Fitting a minibinder to S-ribosylhomocysteine lyase

This site on bacterial S-ribosylhomocysteine lyase poses a problem of mixed chemistry. Proline, methionine and tyrosine offer nonpolar surface, but they lie among acids, amides and a lysine, spread over loops and helices. A binder has to cover that surface while leaving the polar groups either a partner or access to water.

Target sequence: MDKTMDKIASFTIDHLKLLPGIYVSRKDQAGDSLITTFDIRMTRPNYEPVLNTAEIHTIEHLGATYLRNHDSMKDHVIYFGPMGCRTGFYLLLSGDWNSADIVPLITGMFTFISGFEGEVPGACAKDCGNYLDMNLPMAKYVASKYLKEVLEGIDESRLIYPNA

The starting minibinder, 86 residues long: QTPYDRLTTEEIEMFAAYPQNLRILYKQLGDFEHLAEQYEARMAQVEAAGLESKDAKEIYKALSRGLKDVQKEIKKLEKKIAKASQ

This is the structural model for those sequences.
Amino acid sequence: MDKTMDKIASFTIDHLKLLPGIYVSRKDQAGDSLITTFDIRMTRPNYEPVLNTAEIHTIEHLGATYLRNHDSMKDHVIYFGPMGCRTGFYLLLSGDWNSADIVPLITGMFTFISGFEGEVPGACAKDCGNYLDMNLPMAKYVASKYLKEVLEGIDESRLIYPNA
Amino acid sequence: QTPYDRLTTEEIEMFAAYPQNLRILYKQLGDFEHLAEQYEARMAQVEAAGLESKDAKEIYKALSRGLKDVQKEIKKLEKKIAKASQ
Repeated sequence: MDKTMDKIASFTIDHLKLLPGIYVSRKDQAGDSLITTFDIRMTRPNYEPVLNTAEIHTIEHLGATYLRNHDSMKDHVIYFGPMGCRTGFYLLLSGDWNSADIVPLITGMFTFISGFEGEVPGACAKDCGNYLDMNLPMAKYVASKYLKEVLEGIDESRLIYPNA
Repeated sequence: QTPYDRLTTEEIEMFAAYPQNLRILYKQLGDFEHLAEQYEARMAQVEAAGLESKDAKEIYKALSRGLKDVQKEIKKLEKKIAKASQ
């Protein structure tokens, strides 16, 4: 085979160099709207254990709750959901954003998650397809780890994709 | 017609007697124990490949710190389970 298929944008990043951080994955034009896709990378790919499904699901519910109720950003939120490889989340915002622009939003979201107490929003049979698959202590642990190790003092090494 | 239709009366009574919060706590503990096993497996892989380079030593040290943190969370959950079992 003299060529592989053309890679999609997410496959062009060298995941062996990628650190946990906040990255612009791509910007797309959808009609008159510009959409910015963020890679919220939470574990170091291939080096650290991946996120388990229960903590992913808990973060998804709490993160969506935070984002959809955010005073200034809720109307820009298109989608928040986990990556299939379980090393982070995608966030899609309407508008032309850079990673630095959303650091306060993401810091607020993980601060909310790390301090959350009580029942996870939507964790009931009526509102969720698998409401028993939750782990709040684990979601709080990884949120706290991300705040401390990644977001505190974040710089360009964790905001701009590494050179291929 | 459901999986519950296949349970004996004795099995149903056992499940009903198991406190809801203990079942949740044991699941959460199991998740952390599995994460600890994953850290140990990653550390073993790095060690087997060799710890000669600075990069390999740094990766191993970071994994070791992660394992230690996870073990602290396990101890917290074990204490919660002990209290809930009183």

All structures and effects on binding described here are computed predictions, and none is a measurement.

The binder begins with its third and fourth helices facing the site. From helix 3, Lys27, Gln28, Asp31 and Phe32 meet the target between Asp133 and Tyr141, while Leu35, Gln38 and Tyr39 gather around target Pro49. From helix 4, Ile59 touches target Tyr47, and Asp69, Val70 and Glu73 lie against target Tyr141. Each variant is made from and compared with the working design, meaning the best so far. Substitutions are always in the binder.

What does Leu63Lys do in helix 4?

Result: It underperforms the starting design by a wide margin in silico. Leu63 only grazes target Tyr47, Glu48 and Pro49, and the lysine variant cannot be placed reliably on the target. A charge may be costly in this position, though no trustworthy contacts are available to show it. Leucine stays.

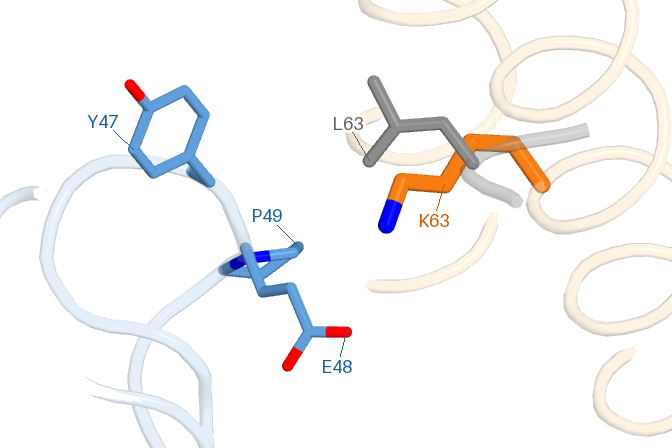
Leu63Lys beside target Tyr47, Glu48 and Pro49, with the old side chain gray, the new one orange and target residues blue. Only one of the repeated predictions is pictured each time, with dashes for its possible hydrogen bonds; the description keeps to bonds found in a majority of the models.

How does Gln38Phe, in helix 3, compare?

Result: The variant falls far behind. Gln38 rests against target Pro49, whereas phenylalanine yields no dependable model of the complex. Aromatic rings often pair well with proline, but this one may be too bulky for the space.

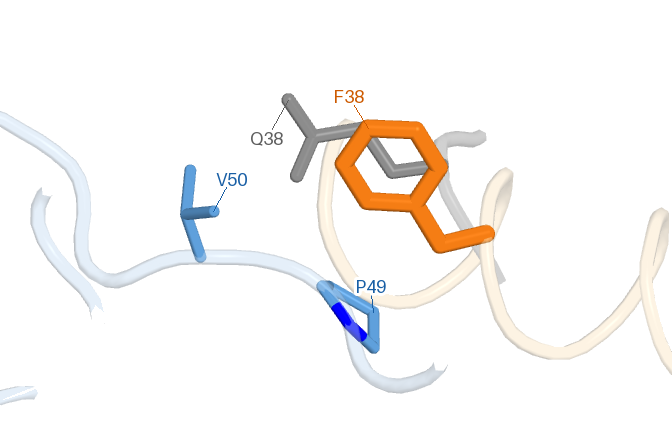
Gln38Phe with target Pro49 and Val50.

What about Tyr39Gln, one residue along?

Result: This also underperforms badly, leaving the starting design in place. Tyr39 lies against target Pro49, and with glutamine the binder's position becomes uncertain. The broad ring plausibly supplies a packing surface that a flexible amide cannot.

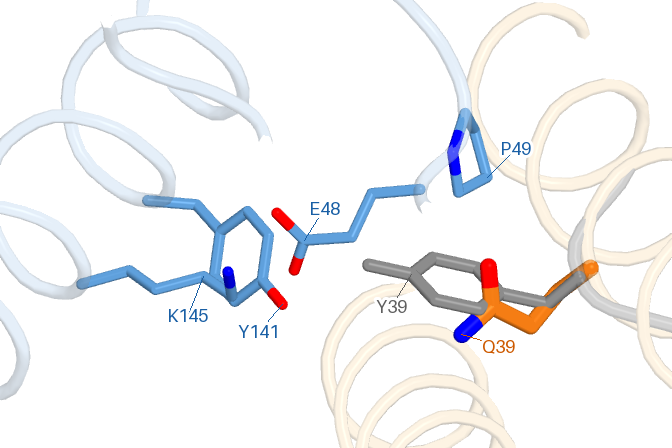
Tyr39Gln laid onto the earlier design's pose, with target Glu48, Pro49, Tyr141 and Lys145.

What happens with Arg42Ile/Ala62Tyr, in helices 3 and 4?

Result: The pair outperforms the start in silico and becomes the working design. Arg42 only skims the target loop from Asn46 to Pro49, while the compact, nonpolar isoleucine settles against its Glu48 and Pro49. Ala62 has no lasting contact, but tyrosine reaches far enough to hydrogen bond with target Glu48, Lys145 and Glu149. Elsewhere, the backbones of binder Ala16 and Gln28 gain hydrogen bonds to target Tyr131 and Asn135 respectively, and binder Ile59 leaves target Tyr47. This variant alone cannot divide the credit between its substitutions.

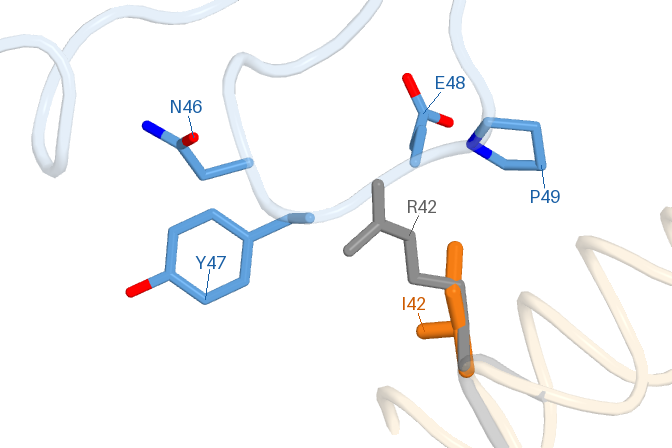
Arg42Ile with target Asn46, Tyr47, Glu48 and Pro49.

How does Gln28Ser fare in helix 3?

Result: It underperforms the working design and is dropped. Serine still hydrogen bonds to target Asn135 and touches target Pro137, but loses glutamine's packing against that asparagine and the bond made through the binder backbone. The shorter side chain probably covers this spot less fully.

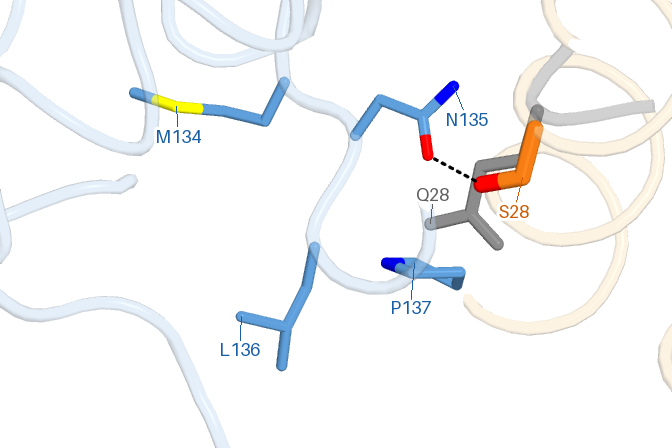
Gln28Ser with target Met134, Asn135, Leu136 and Pro137.

What follows from Ile59Gln in helix 4?

Result: The variant strongly outperforms in silico and is the new working design. Ile59 has no steady partner at this stage, whereas Gln59 lies against target Tyr47 and hydrogen bonds with it, engaging the backbone of each residue. Binder Tyr62 now also meets that tyrosine, and binder Leu63 meets target Glu48. Securing this loop appears to outweigh the losses, which include the hydrogen bonds from Ala16 to target Tyr131 and from Tyr62 to target Glu48.

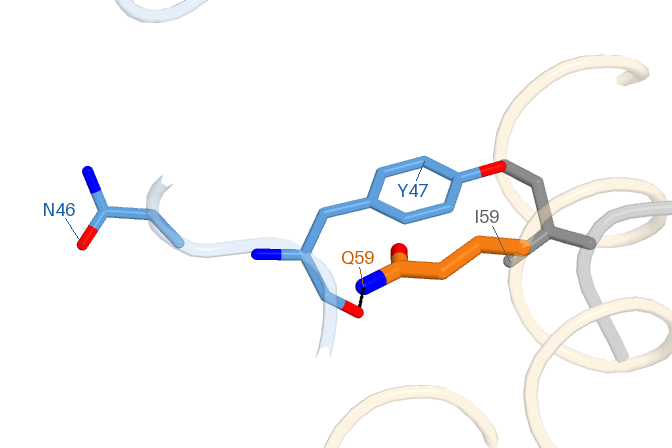
Ile59Gln with target Asn46 and Tyr47.

What is the effect of Ile42Val/Tyr62Thr?

Result: Predicted performance drops sharply, and neither substitution is kept. Valine gives up isoleucine's contact with target Glu48 and Pro49. Threonine still touches target Tyr47 but lacks the hydrogen bonds to target Lys145 and Glu149, and the latter acid now sits near binder Asp69, a like charge. Both side chains may be too short, although their effects are not separated here.

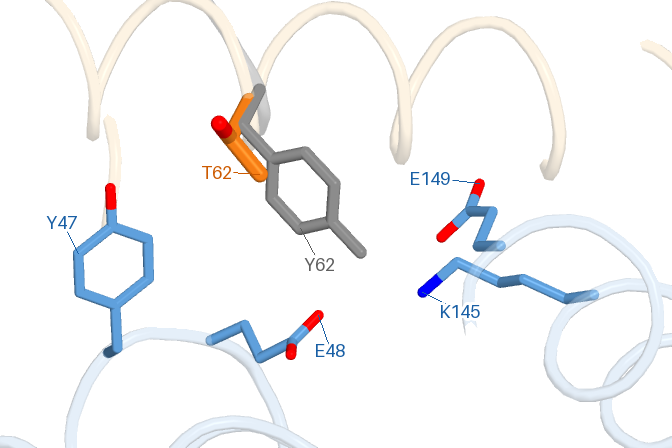
Tyr62Thr with target Tyr47, Glu48, Lys145 and Glu149.

How does the design respond to Phe32Val/Glu73Val?

Result: It underperforms heavily, so the pair is set aside. In helix 3, Phe32 spans target Pro137, Met138 and Tyr141, while Val32 reaches only the methionine. In helix 4, Val73 touches that whole patch, where glutamate meets just the tyrosine. New contacts form at target Leu132 and Met134, but binder Gln28 and Asp31 lose their hydrogen bonds to target Asn135. Together the valines seem to shift the fit unfavorably.

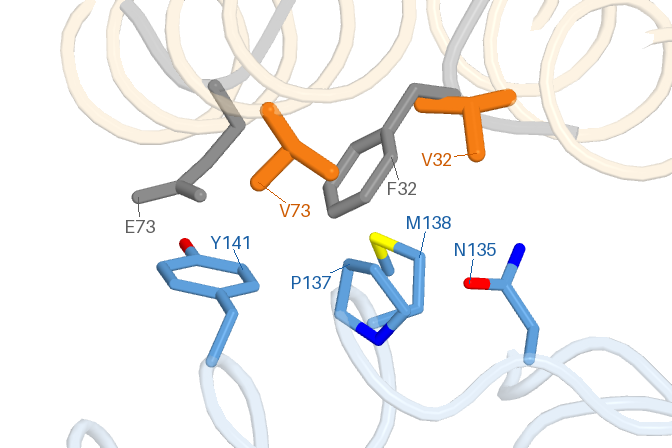
Phe32Val/Glu73Val with target Asn135, Pro137, Met138 and Tyr141.

What comes of lengthening an acid in helix 3 with Asp31Glu?

Result: The variant comes out about level, and aspartate stays. Either acid hydrogen bonds to target Asn135, which may be what counts most here. Glutamate loses contact with target Met138 and approaches the negative charge of target Asp133, and the backbone bond from binder Gln28 disappears, all with little net effect.

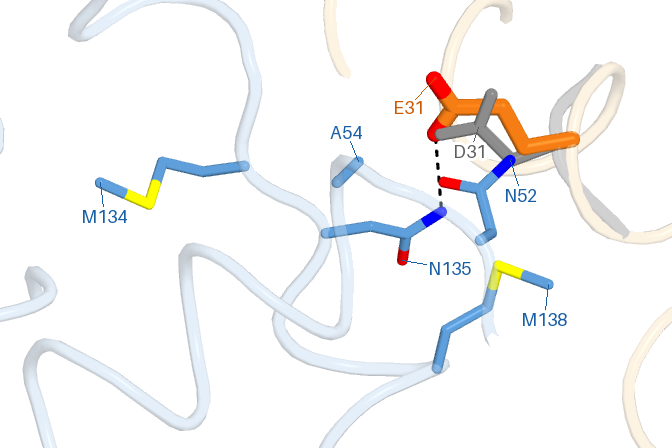
Asp31Glu with target Asn52, Ala54, Met134, Asn135 and Met138.

What does Tyr4Gln do in helix 1?

Result: The prediction is essentially unchanged, and Tyr4 is retained. Neither side chain makes sustained contact with the target, consistent with a position outside the interface.

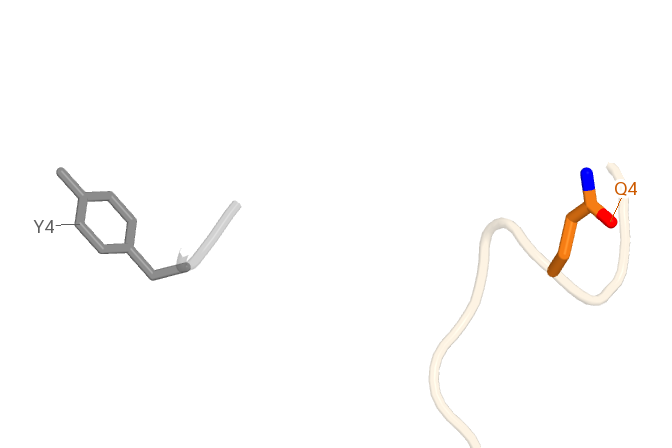
Tyr4Gln, with the old binder laid onto the new pose and no target residue near enough to draw.

How does Lys27Gly, in helix 3, turn out?

Result: It roughly matches the working design and is not adopted. Lys27 forms a salt bridge with target Asp133 and a hydrogen bond to the backbone of target Met134. Glycine makes neither, and binder Gln28 loses its backbone bond to target Asn135. The lysine's interactions may be worth little because water competes well for exposed charges.

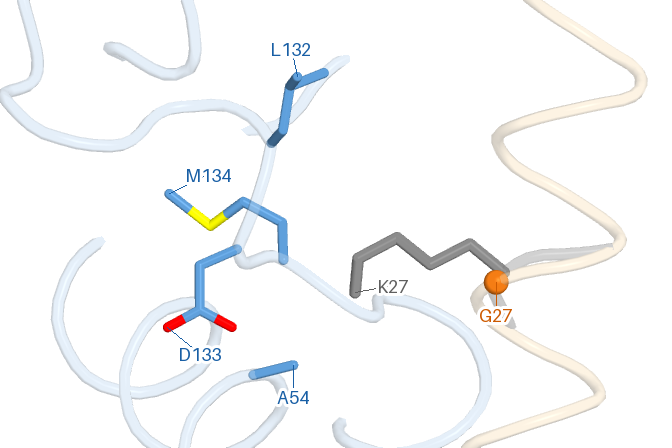
Lys27Gly with target Ala54, Leu132, Asp133 and Met134.

What happens when Tyr62Ala restores the starting residue?

Result: Alanine underperforms in silico, so tyrosine remains. Packing against target Tyr47, Glu48 and Glu149 is lost, along with the hydrogen bonds to target Lys145 and Glu149, and binder Asp69 again lies close to target Glu149. Since Ile42 is unchanged, this comparison shows that the tyrosine contributes to the prediction in its own right.

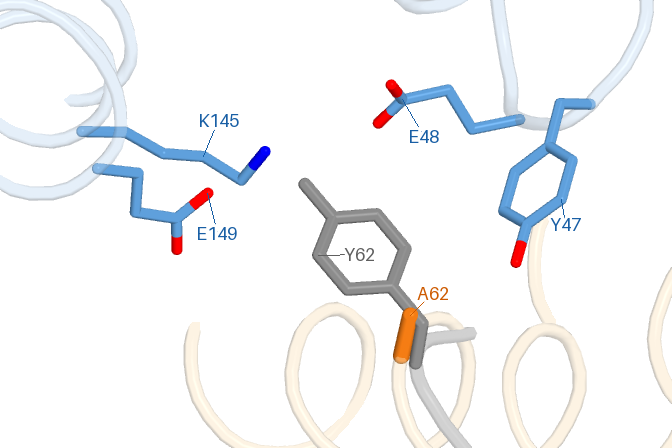
Tyr62Ala with target Tyr47, Glu48, Lys145 and Glu149.

Where does Gln28Leu stand?

Result: It ranks below the working design, which keeps glutamine. Leucine holds on to target Pro137 but loses target Asn135. Binder Lys27, Phe32 and Leu35 also shed contacts, while binder Tyr62 and Asp69 gain hydrogen bonds. Taken with the serine variant, this suggests that the position needs both reach and polarity.

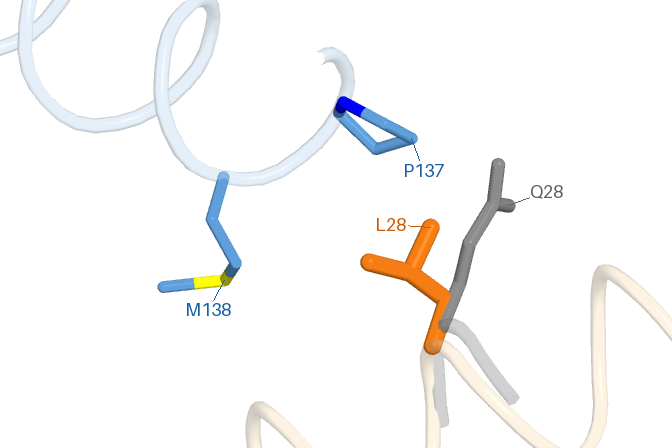
Gln28Leu with target Pro137 and Met138, the old binder laid onto the new pose.

What does Ile12Pro do in helix 2?

Result: It outperforms in silico and is carried forward as the working design. Neither residue has a steady contact with the target, so the contacts do not explain the gain. Proline restricts the backbone and might influence the binder's own shape, but that is conjecture.

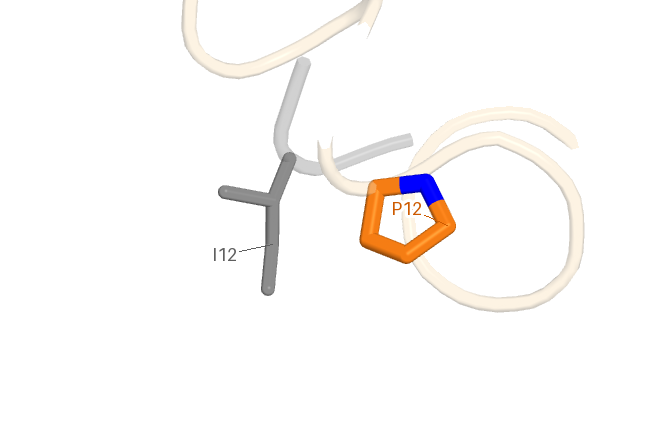
Ile12Pro, with no target residue close enough to be shown.

How does Ile42His/Gln59Thr compare?

Result: The pair underperforms and is discarded. Histidine meets target Glu48 and Pro49, as isoleucine does. Threonine merely brushes target Tyr47, without glutamine's hydrogen bonds, and binder Tyr62 stops packing against target Tyr47 and Glu48. The contacts point toward position 59, but a cost from histidine cannot be excluded.

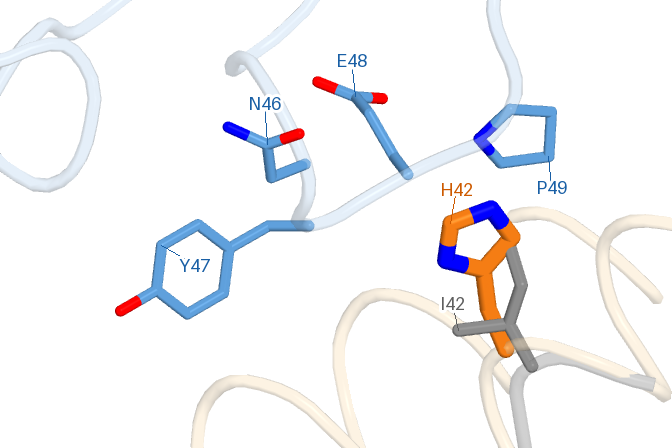
Ile42His with target Asn46, Tyr47, Glu48 and Pro49.

What is the outcome of Tyr62Ser?

Result: Serine underperforms tyrosine and is not kept. It makes only glancing contact with target Tyr47 and no hydrogen bond to target Lys145 or Glu149. A hydroxyl apparently does little here without the ring that carries it out toward the target.

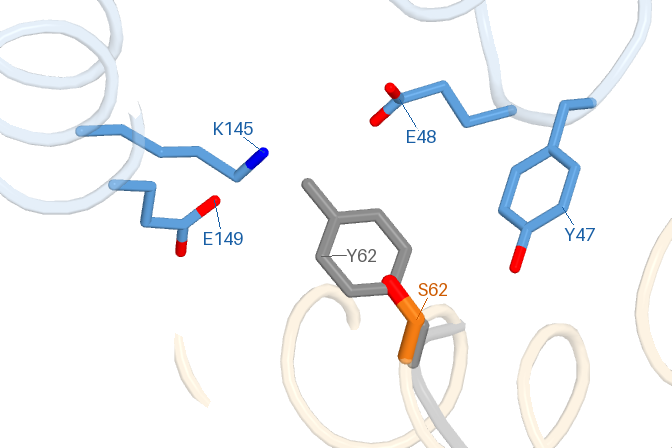
Tyr62Ser with target Tyr47, Glu48, Lys145 and Glu149.

How does Tyr62Asn fare?

Result: This variant also trails the working design in silico. Asparagine hydrogen bonds to target Tyr47, but reproduces neither tyrosine's packing nor its bonds to target Lys145 and Glu149. Like the other small replacements, it seems unable to span the gap between the target's loop and helix.

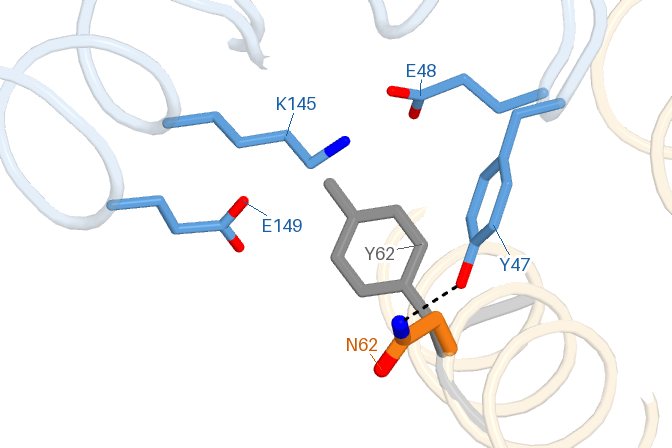
Tyr62Asn with target Tyr47, Glu48, Lys145 and Glu149.

The best design of the series carries Ile12Pro/Arg42Ile/Ile59Gln/Ala62Tyr. It far outperforms the start in silico, and its interface is predicted with confidence.

Its sequence: QTPYDRLTTEEPEMFAAYPQNLRILYKQLGDFEHLAEQYEAIMAQVEAAGLESKDAKEQYKYLSRGLKDVQKEIKKLEKKIAKASQ

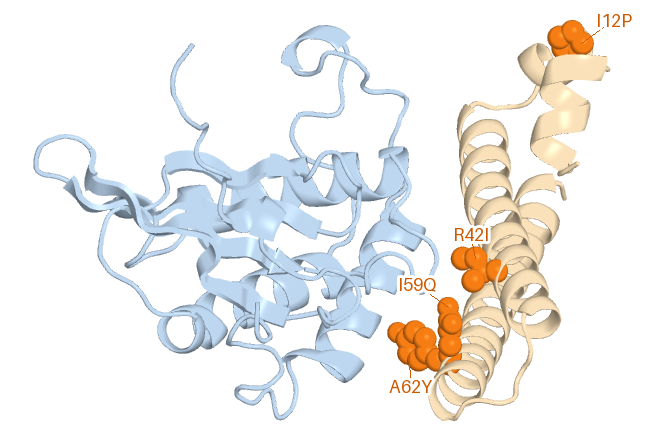
The whole final complex, with the target pale blue, the binder pale orange and the side chains that differ from the start as orange spheres.

What, then, does this target want from a binder?

The predictions favor two helices that cover both the target's Tyr47 to Pro49 loop and its Asn135 to Tyr141 stretch. At the loop, they favor glutamine at binder position 59, for packing and backbone hydrogen bonds, and tyrosine at 62, whose ring lies on the loop while it reaches target Lys145 and Glu149. Binder Leu35, Gln38, Tyr39, Ile42 and Leu63 complete the cover, although isoleucine's share is never isolated.

Along the other stretch, they favor a long, polar glutamine at binder position 28 and accept either acid at 31, both facing target Asn135. Binder Phe32 and Glu73, tested only together, are preferred to valines beside the nonpolar patch. Binder positions 4 and 27 tolerate the substitutions tried, and Pro12 helps for reasons unseen at the interface.

The predictions disfavor lysine at binder position 63, phenylalanine at 38, glutamine at 39, serine or leucine at 28, and small side chains at 62. Overall, they reward close packing around the target's prolines, joined to polar groups that can reach their hydrogen bonding partners.